# Mutating a minibinder against a DNA repair methyltransferase

The starting design was a helical minibinder of 73 residues, modelled against methylated-DNA--[protein]-cysteine S-methyltransferase from Planctomycetia. All structures and binding changes described here were computed, and none was confirmed by measurement.

Target sequence: MPQTKAPVSTSQSLCEAVAFETELGWMAVGVTNDRLSRVIFGQPTFDALMEVVSAERMQLVDQDELSDWVGDLCCRLRSFAAGESCDFADIPVDTDHLTSFGQAVVDACRALSWGETLSYAELAAKAGSPGAARAVGNVMANNRLPLVVPCHRVLGSGGHLGGYSAPGGLVTKRRLLDAEAVA

Starting binder: SRLERVEAEIEEYLELFPEETQEAFRRLVEENAGSDLEEIILAFRRFARENGVSDEDAHKFYELFNSWWRLNQ

Co-folded model of the target and the binder:
Amino acid sequence: MPQTKAPVSTSQSLCEAVAFETELGWMAVGVTNDRLSRVIFGQPTFDALMEVVSAERMQLVDQDELSDWVGDLCCRLRSFAAGESCDFADIPVDTDHLTSFGQAVVDACRALSWGETLSYAELAAKAGSPGAARAVGNVMANNRLPLVVPCHRVLGSGGHLGGYSAPGGLVTKRRLLDAEAVA
Amino acid sequence: SRLERVEAEIEEYLELFPEETQEAFRRLVEENAGSDLEEIILAFRRFARENGVSDEDAHKFYELFNSWWRLNQ
Repeated sequence: MPQTKAPVSTSQSLCEAVAFETELGWMAVGVTNDRLSRVIFGQPTFDALMEVVSAERMQLVDQDELSDWVGDLCCRLRSFAAGESCDFADIPVDTDHLTSFGQAVVDACRALSWGETLSYAELAAKAGSPGAARAVGNVMANNRLPLVVPCHRVLGSGGHLGGYSAPGGLVTKRRLLDAEAVA
Repeated sequence: SRLERVEAEIEEYLELFPEETQEAFRRLVEENAGSDLEEIILAFRRFARENGVSDEDAHKFYELFNSWWRLNQ
């Protein structure tokens, strides 16, 4: 599908991103209309990060070109990656693409604190749709904002990990959960 | 101007590297004045690979290259 080369309005669709290295690999945080619209993490090299950034058509910019909350988020993500307890509840997120159900699931997931976990069924109930665990799983699998929307804290029945879409898959999910169990 | 500041920053940063790397980066800049975003990313990745640039240096080089490119659009 051909893509236009015309400038995209900054008020509508441009995703600007800041890249930085952490103990969870290279990360990028993408911002659209002054709201967090993408989190990429777990990239083993800057080159690998650039491949994802390019594929998703994000524009890398200097941090000082964006609002101060973006720089603060980057600092917190570095601390999070180092195993420090962090809270992201105040971060303005772009979830306009979600249905009402998806939004309720994301809101309930964001309420999970460091070290807390829920099953998919429990999250469905908290989102107002008891019995919708499979649909919750789909929302979590398509999470554009990992870590900030802490889908790694949502587990299958009996404590099984379920799935995880980030690089490293379930190894990464276990690493995140283990780090949070110690703090 | 912002362009002049970025160009000065580029020259200052290049001084930290061997002459061959300096020439390769200047060639990268010159050859991509009219390139689109996808083209500059591919060209930069080739530059970084061919010159053995560390991840940290690659990040800084790309910031400078991308800043220059954006100001020349």

The binder's third helix lay against a target helix bearing F46, D47, M50, E51 and S54. Its fourth helix ran from target A19 and W26, past F46, to the target loop containing L60, V61 and D62. Below, residues belong to the binder unless labelled as the target's.

## Round 1: E63→Y/R70→G

E63 sat near the like-charged target D62, while R70 touched target V61 and formed a salt bridge with target E65. Relative to the running best, the pair was predicted to be highly detrimental to binding. No reliable pose emerged. Glycine removes the salt bridge and destabilizes helices, which may have outweighed any relief of repulsion.

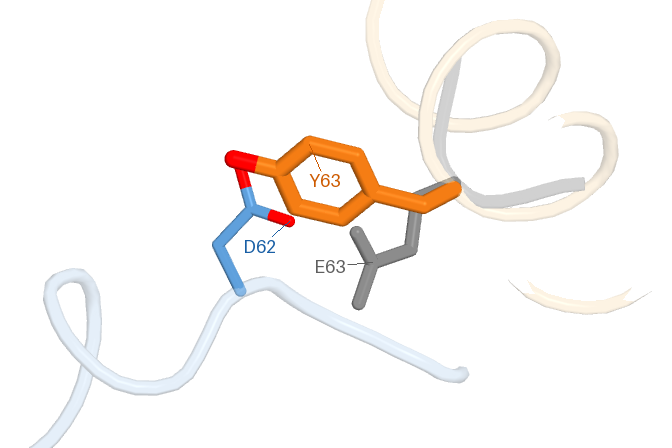
E63→Y near target D62, overlaid on the earlier pose, with the old side chain gray, the new one orange and target residues blue. Throughout, dashed lines are the polar contacts of just the one model drawn; the discussion ignores those that don't recur across predictions.

## Round 2: D36→Y/A58→V/S67→G

D36, in a loop, paired with target K5; A58 and S67 grazed target F46 and D62, respectively. In silico, affinity fell sharply. The binder could not be placed confidently, perhaps because it lost a charge pair while gaining two poor helix formers.

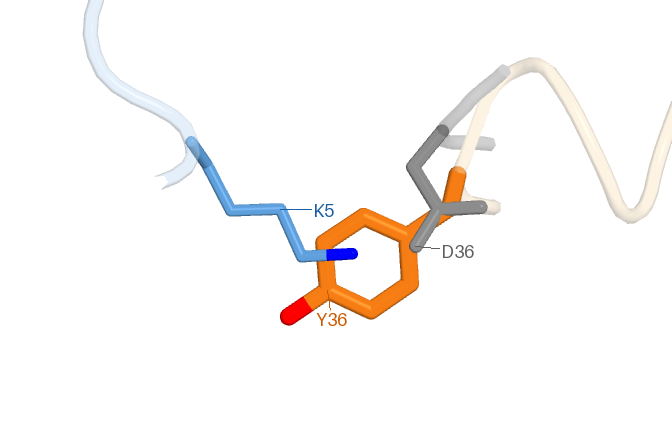
D36→Y beside target K5, overlaid on the earlier pose.

## Round 3: R45→K/H59→W

R45 bridged target D47 and E51 and leaned on target M50. H59 rested against target A19, W26 and F46, hydrogen bonding to the backbone of the first. By the model's reckoning, the variant bound much more weakly than the running best. Its position was uncertain. Tryptophan may be too bulky here, and lysine offers fewer hydrogen bonds than arginine.

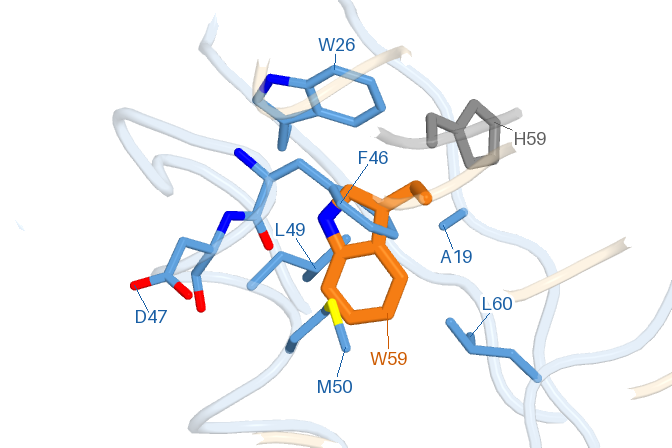
H59→W among target A19, W26 and F46, overlaid on the earlier pose.

## Round 4: E63→K/W69→D

E63 faced target D62, and W69 brushed target Q59. The mutations were judged computationally to harm binding severely. No dependable complex resulted. Lysine should suit an acidic neighbor, so losing the large tryptophan may have disturbed the binder itself.

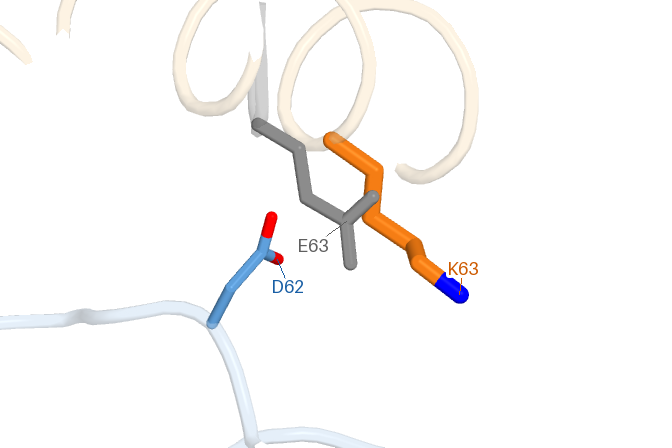
E63→K beside target D62.

## Round 5: F44→Y/R45→E/E63→L

F44 lay against target M50, R45 paired with target D47 and E51, and E63 neighbored target D62. Predicted affinity dropped steeply. The pose was unresolved; placing glutamate opposite two acids was a plausible cause, though not an isolated one.

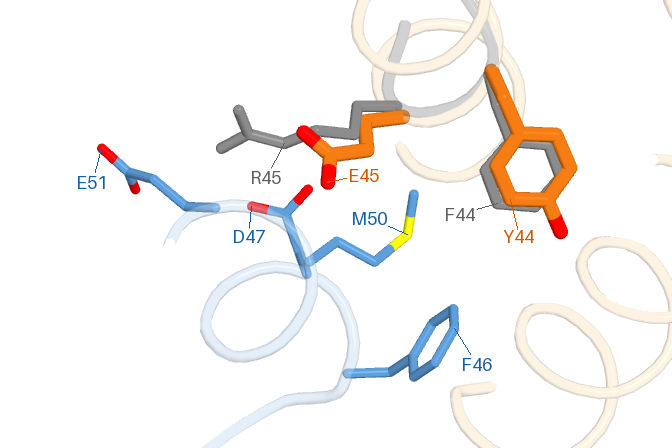
F44→Y/R45→E near target F46, D47, M50 and E51, overlaid on the earlier pose.

## Round 6: H59→F/N66→M/R70→Y

H59 and N66 hydrogen bonded to the backbone of target A19 and L60, respectively, and R70 paired with target E65. The model rated this variant a far weaker binder and found no convincing placement. None of the replacements could reproduce those polar interactions, so the losses may have accumulated.

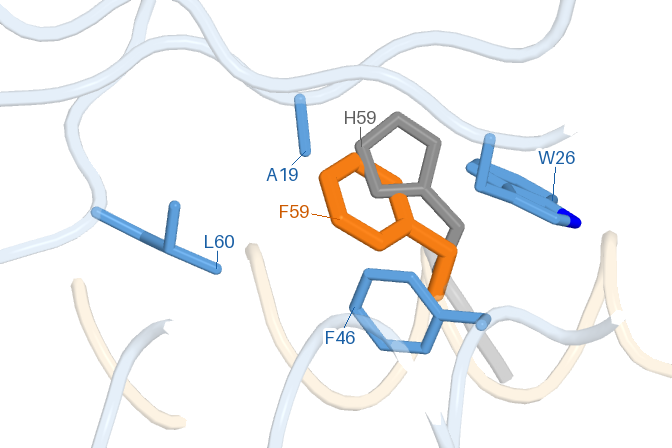
H59→F among target A19, W26, F46 and L60, overlaid on the earlier pose.

## Round 7: H59→F/Y62→F

H59 touched target A19, W26 and F46, while Y62 touched target F46, M50 and L60. Relative to the running best, the pair was predicted to benefit binding, and it was carried forward.

Both phenylalanines kept those neighbors, although the hydrogen bond to target A19 disappeared and D55 now lay near the like-charged target E21. Plain aromatic rings probably suited this hydrophobic patch better than polar ones, but their contributions were not separated. The result also suggested that F59 alone did not explain round 6.

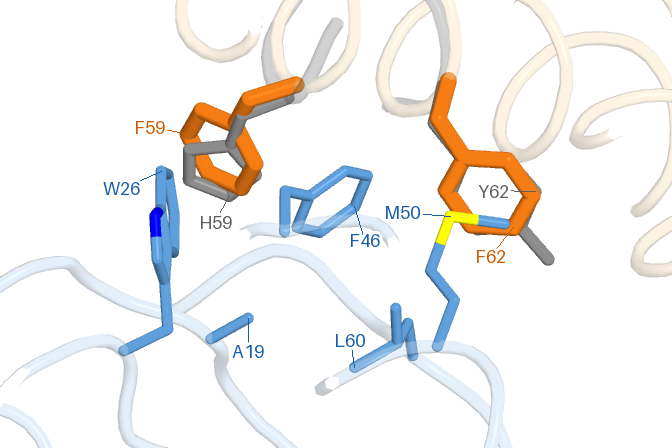
H59→F/Y62→F against target A19, W26, F46, M50 and L60.

## Round 8: L37→N/E38→Q/D57→T

L37 rested on target Q59, E38 skimmed target S54, and D57 had no lasting target contact. In silico, the mutations greatly lowered affinity. The model could not settle on a pose. Giving up leucine's nonpolar contact may have contributed.

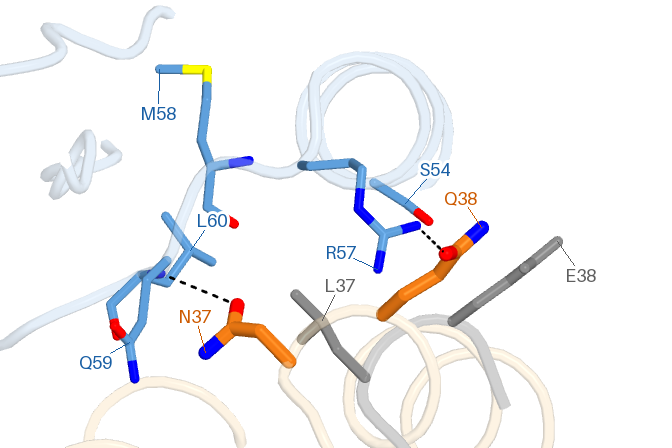
L37→N/E38→Q near target S54, R57, M58 and Q59.

## Round 9: L37→N/E38→Q

The same two residues, facing target Q59 and S54, were changed with D57 left intact. By the model's reckoning, this too was a much weaker binder. Placement remained unreliable, so D57→T was not needed for the preceding loss.

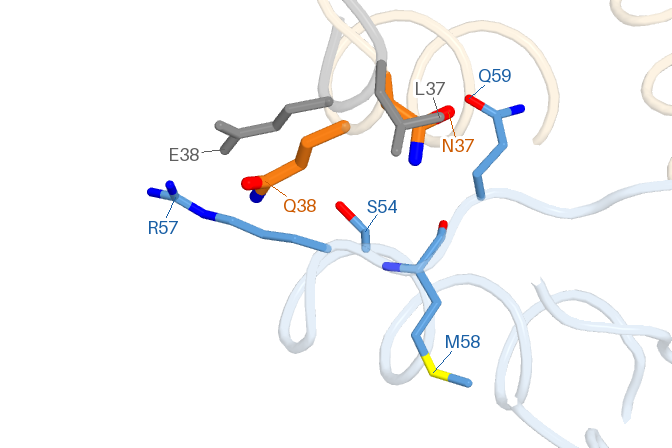
L37→N/E38→Q near target S54, R57, M58 and Q59, overlaid on the earlier pose.

## Round 10: E38→Q/D55→S/E56→K

D55 hydrogen bonded to target W26 and the backbone of target F46, and touched target T45. E38 had only glancing contact with target S54, and E56 no steady partner. The set was predicted to be very damaging to binding. No trustworthy pose appeared; serine may be too short to replace aspartate's hydrogen bonds.

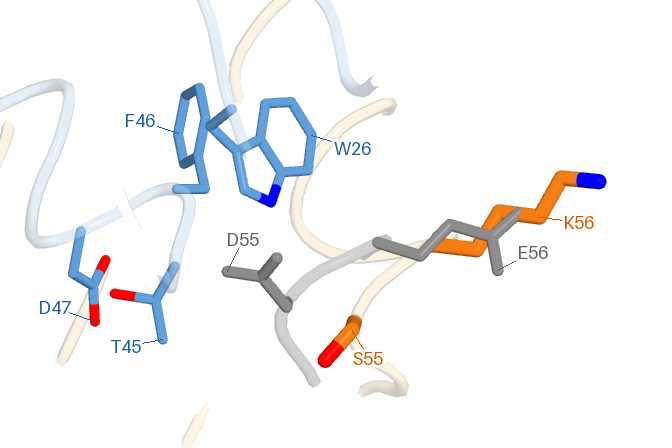
D55→S/E56→K near target W26, T45, F46 and D47.

## Round 11: E38→Q/D55→S

E56 was retained this time, leaving the changes opposite target S54 and target W26, T45 and F46. Computed affinity again fell heavily. The complex was still poorly defined, which cleared E56→K of sole blame and was consistent with a need for D55.

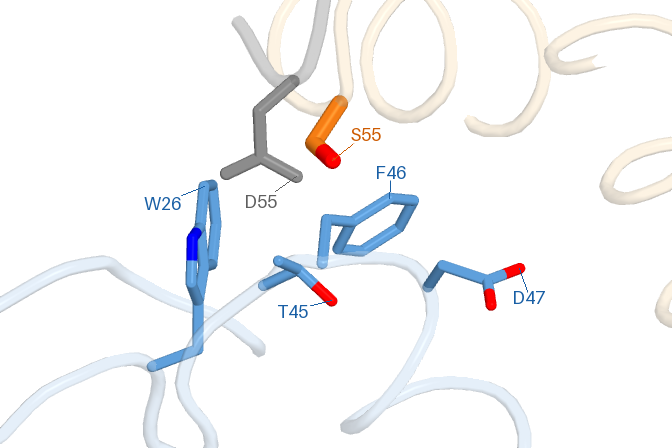
D55→S near target W26, T45, F46 and D47, overlaid on the earlier pose.

## Round 12: D55→S/F62→Y/E63→K

D55 held target W26 and F46, F62 occupied the hydrophobic patch, and E63 faced target D62. The variant was modelled as far weaker than the running best. Its binding mode was uncertain. Any attraction from lysine apparently failed to offset shortening D55 and restoring the ring hydroxyl.

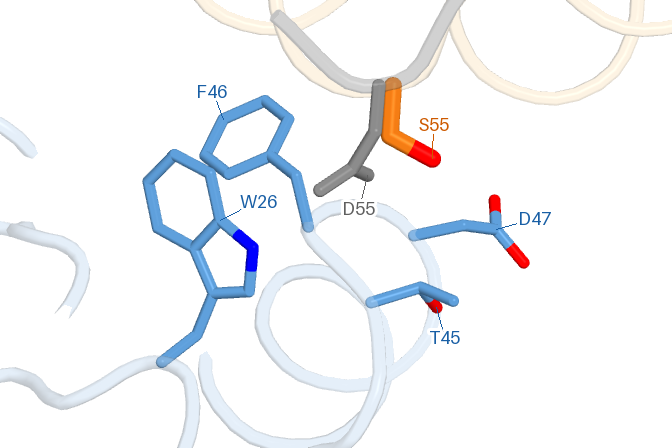
D55→S near target W26, T45, F46 and D47, overlaid on the earlier pose.

## Round 13: L37→N/E38→Q/S67→R

L37 lay on target Q59, while E38 and S67 only brushed target S54 and D62. Relative to the running best, the combination was predicted to be highly beneficial for binding, and all three mutations were kept.

N37 hydrogen bonded to the backbone of target M58 and still touched target Q59. Q38 hydrogen bonded to both the side chain and backbone of target S54. R67 formed a salt bridge with target D62, while R70 lost a packing contact with target Q59.

Only S67→R distinguished this variant from round 9, so it was decisive in this background. Its salt bridge may have secured a pose in which the two amides could find partners. It was never tested alone.

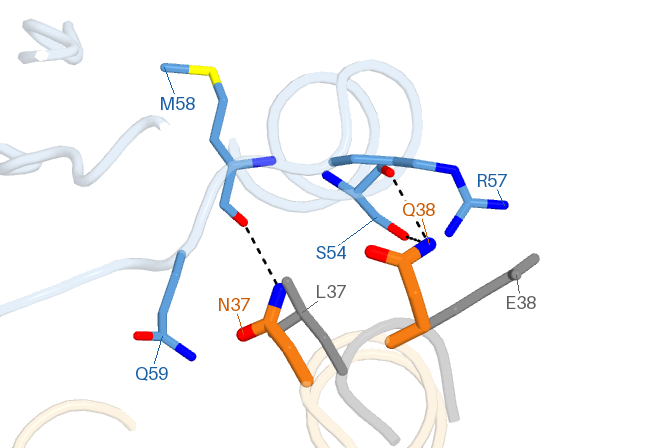
L37→N/E38→Q against target S54, R57, M58 and Q59.

## Round 14: I41→Y/D55→T/R70→Q

I41 sat against target S54, D55 bonded to target W26 and F46, and R70 now bridged target E16 and E65. In silico, affinity declined drastically. No pose was credible. Tyrosine may have crowded the target helix, while neutral replacements gave up D55's carboxylate and R70's salt bridges.

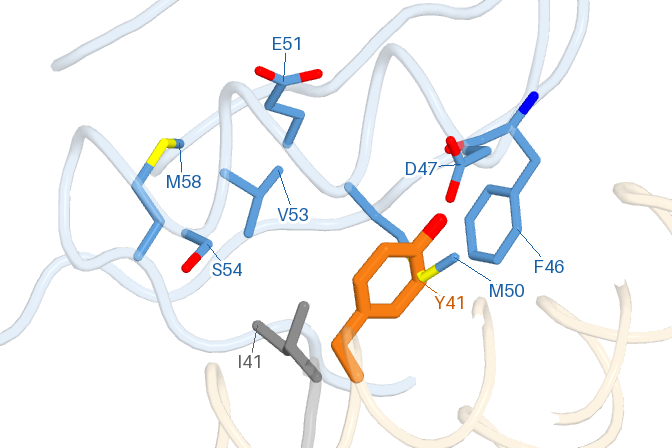
I41→Y near target M50, V53 and S54, overlaid on the earlier pose.

## Round 15: Q38→E/R45→K/F59→A

Q38 bonded to target S54, R45 to target D47 and E51, and F59 covered target A19, W26 and F46. By the model's reckoning, the variant was a much poorer binder. It lacked a well-defined pose. Alanine probably left the hydrophobic patch underfilled, and glutamate cannot donate hydrogen bonds as glutamine does.

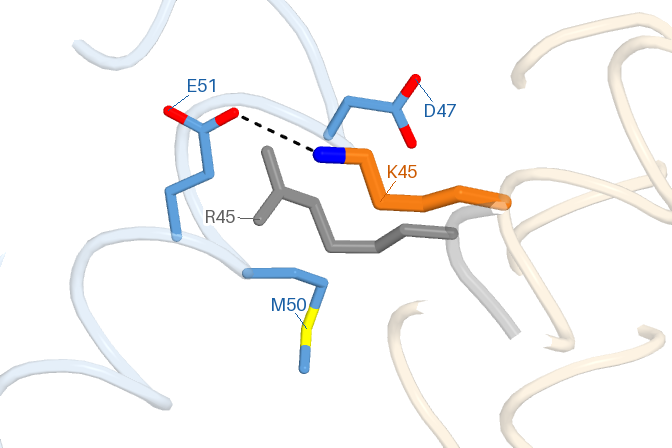
R45→K near target D47, M50 and E51.

## Round 16: F59→D/F62→Y

Together, these rings covered target A19, W26, F46, M50 and L60. Replacing them was predicted to impair binding severely. The model could not position the binder reliably. Burying a charge at position 59 was the likelier problem, since the starting design had accommodated Y62.

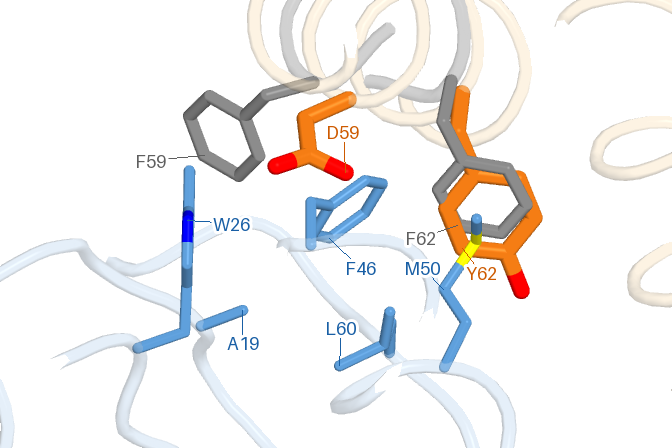
F59→D/F62→Y among target A19, W26, F46, M50 and L60, overlaid on the earlier pose.

## Round 17: R45→K/D55→Q/E63→Q

R45 paired with target D47 and E51 and touched target M50, D55 bonded to target W26 and F46, and E63 adjoined target D62. Computed affinity fell markedly.

K45 kept both salt bridges but lost arginine's packing. Q55 bonded to the backbone of target F46 and D47 but no longer to target W26. Q63 merely grazed target D62, and Q38 lost its packing and side-chain hydrogen bond with target S54. These losses seemingly outweighed the removal of like-charge repulsion.

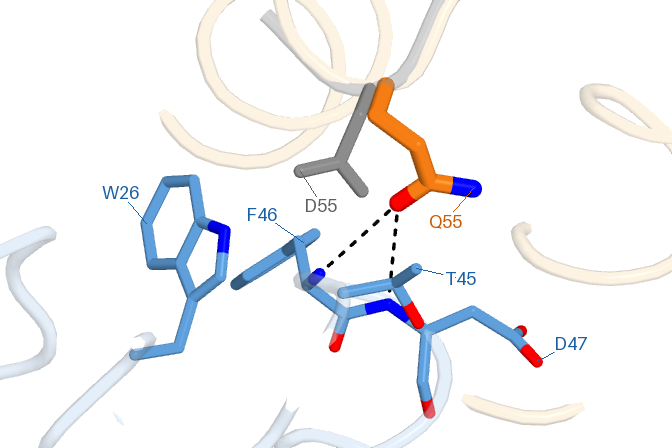
D55→Q near target W26, T45, F46 and D47.

## Round 18: F62→Y/N66→S/R70→M

F62 touched target F46, M50 and L60, N66 bonded to the backbone of target L60, and R70 paired with target E16 and E65. The model expected far weaker binding than for the running best. No secure pose was found. Serine may not reach the backbone, and methionine cannot form salt bridges.

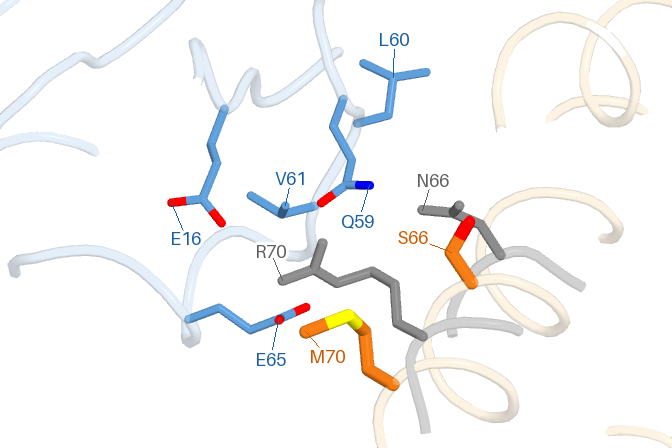
N66→S/R70→M near target E16, Q59, L60, V61 and E65, overlaid on the earlier pose.

## The resulting design

The best design came from round 13 and carried L37→N/E38→Q/H59→F/Y62→F/S67→R. It had a confidently modelled interface and was predicted to bind far better than the start.

Final binder: SRLERVEAEIEEYLELFPEETQEAFRRLVEENAGSDNQEIILAFRRFARENGVSDEDAFKFFELFNRWWRLNQ

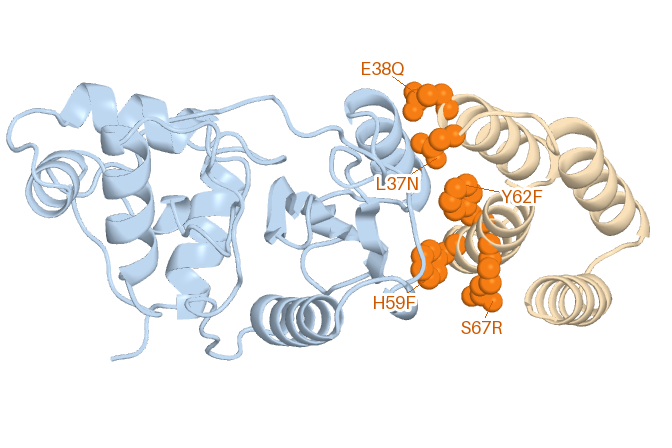
The final complex, with the target pale blue, the binder pale orange and the mutated side chains as orange spheres.

## What the target wants

The predictions favor a hydrophobic center: phenylalanines at 59 and 62 over target A19, W26, F46, M50 and L60, with F44 and I41 against the target helix. Around it they favor arginines facing acids, with R45 at target D47 and E51, R67 at target D62, and R70 at target E16 and E65. D55 and N66 supply backbone hydrogen bonds, as do N37 and Q38, a pair favored only alongside R67.

The predictions disfavor tiny, charged or oversized residues at 59, replacing D55, and removing the arginines. No variant that relieved the repulsion at E63 improved, but each carried other changes. Because mutations always came in groups, these preferences are best read as inferences about combinations.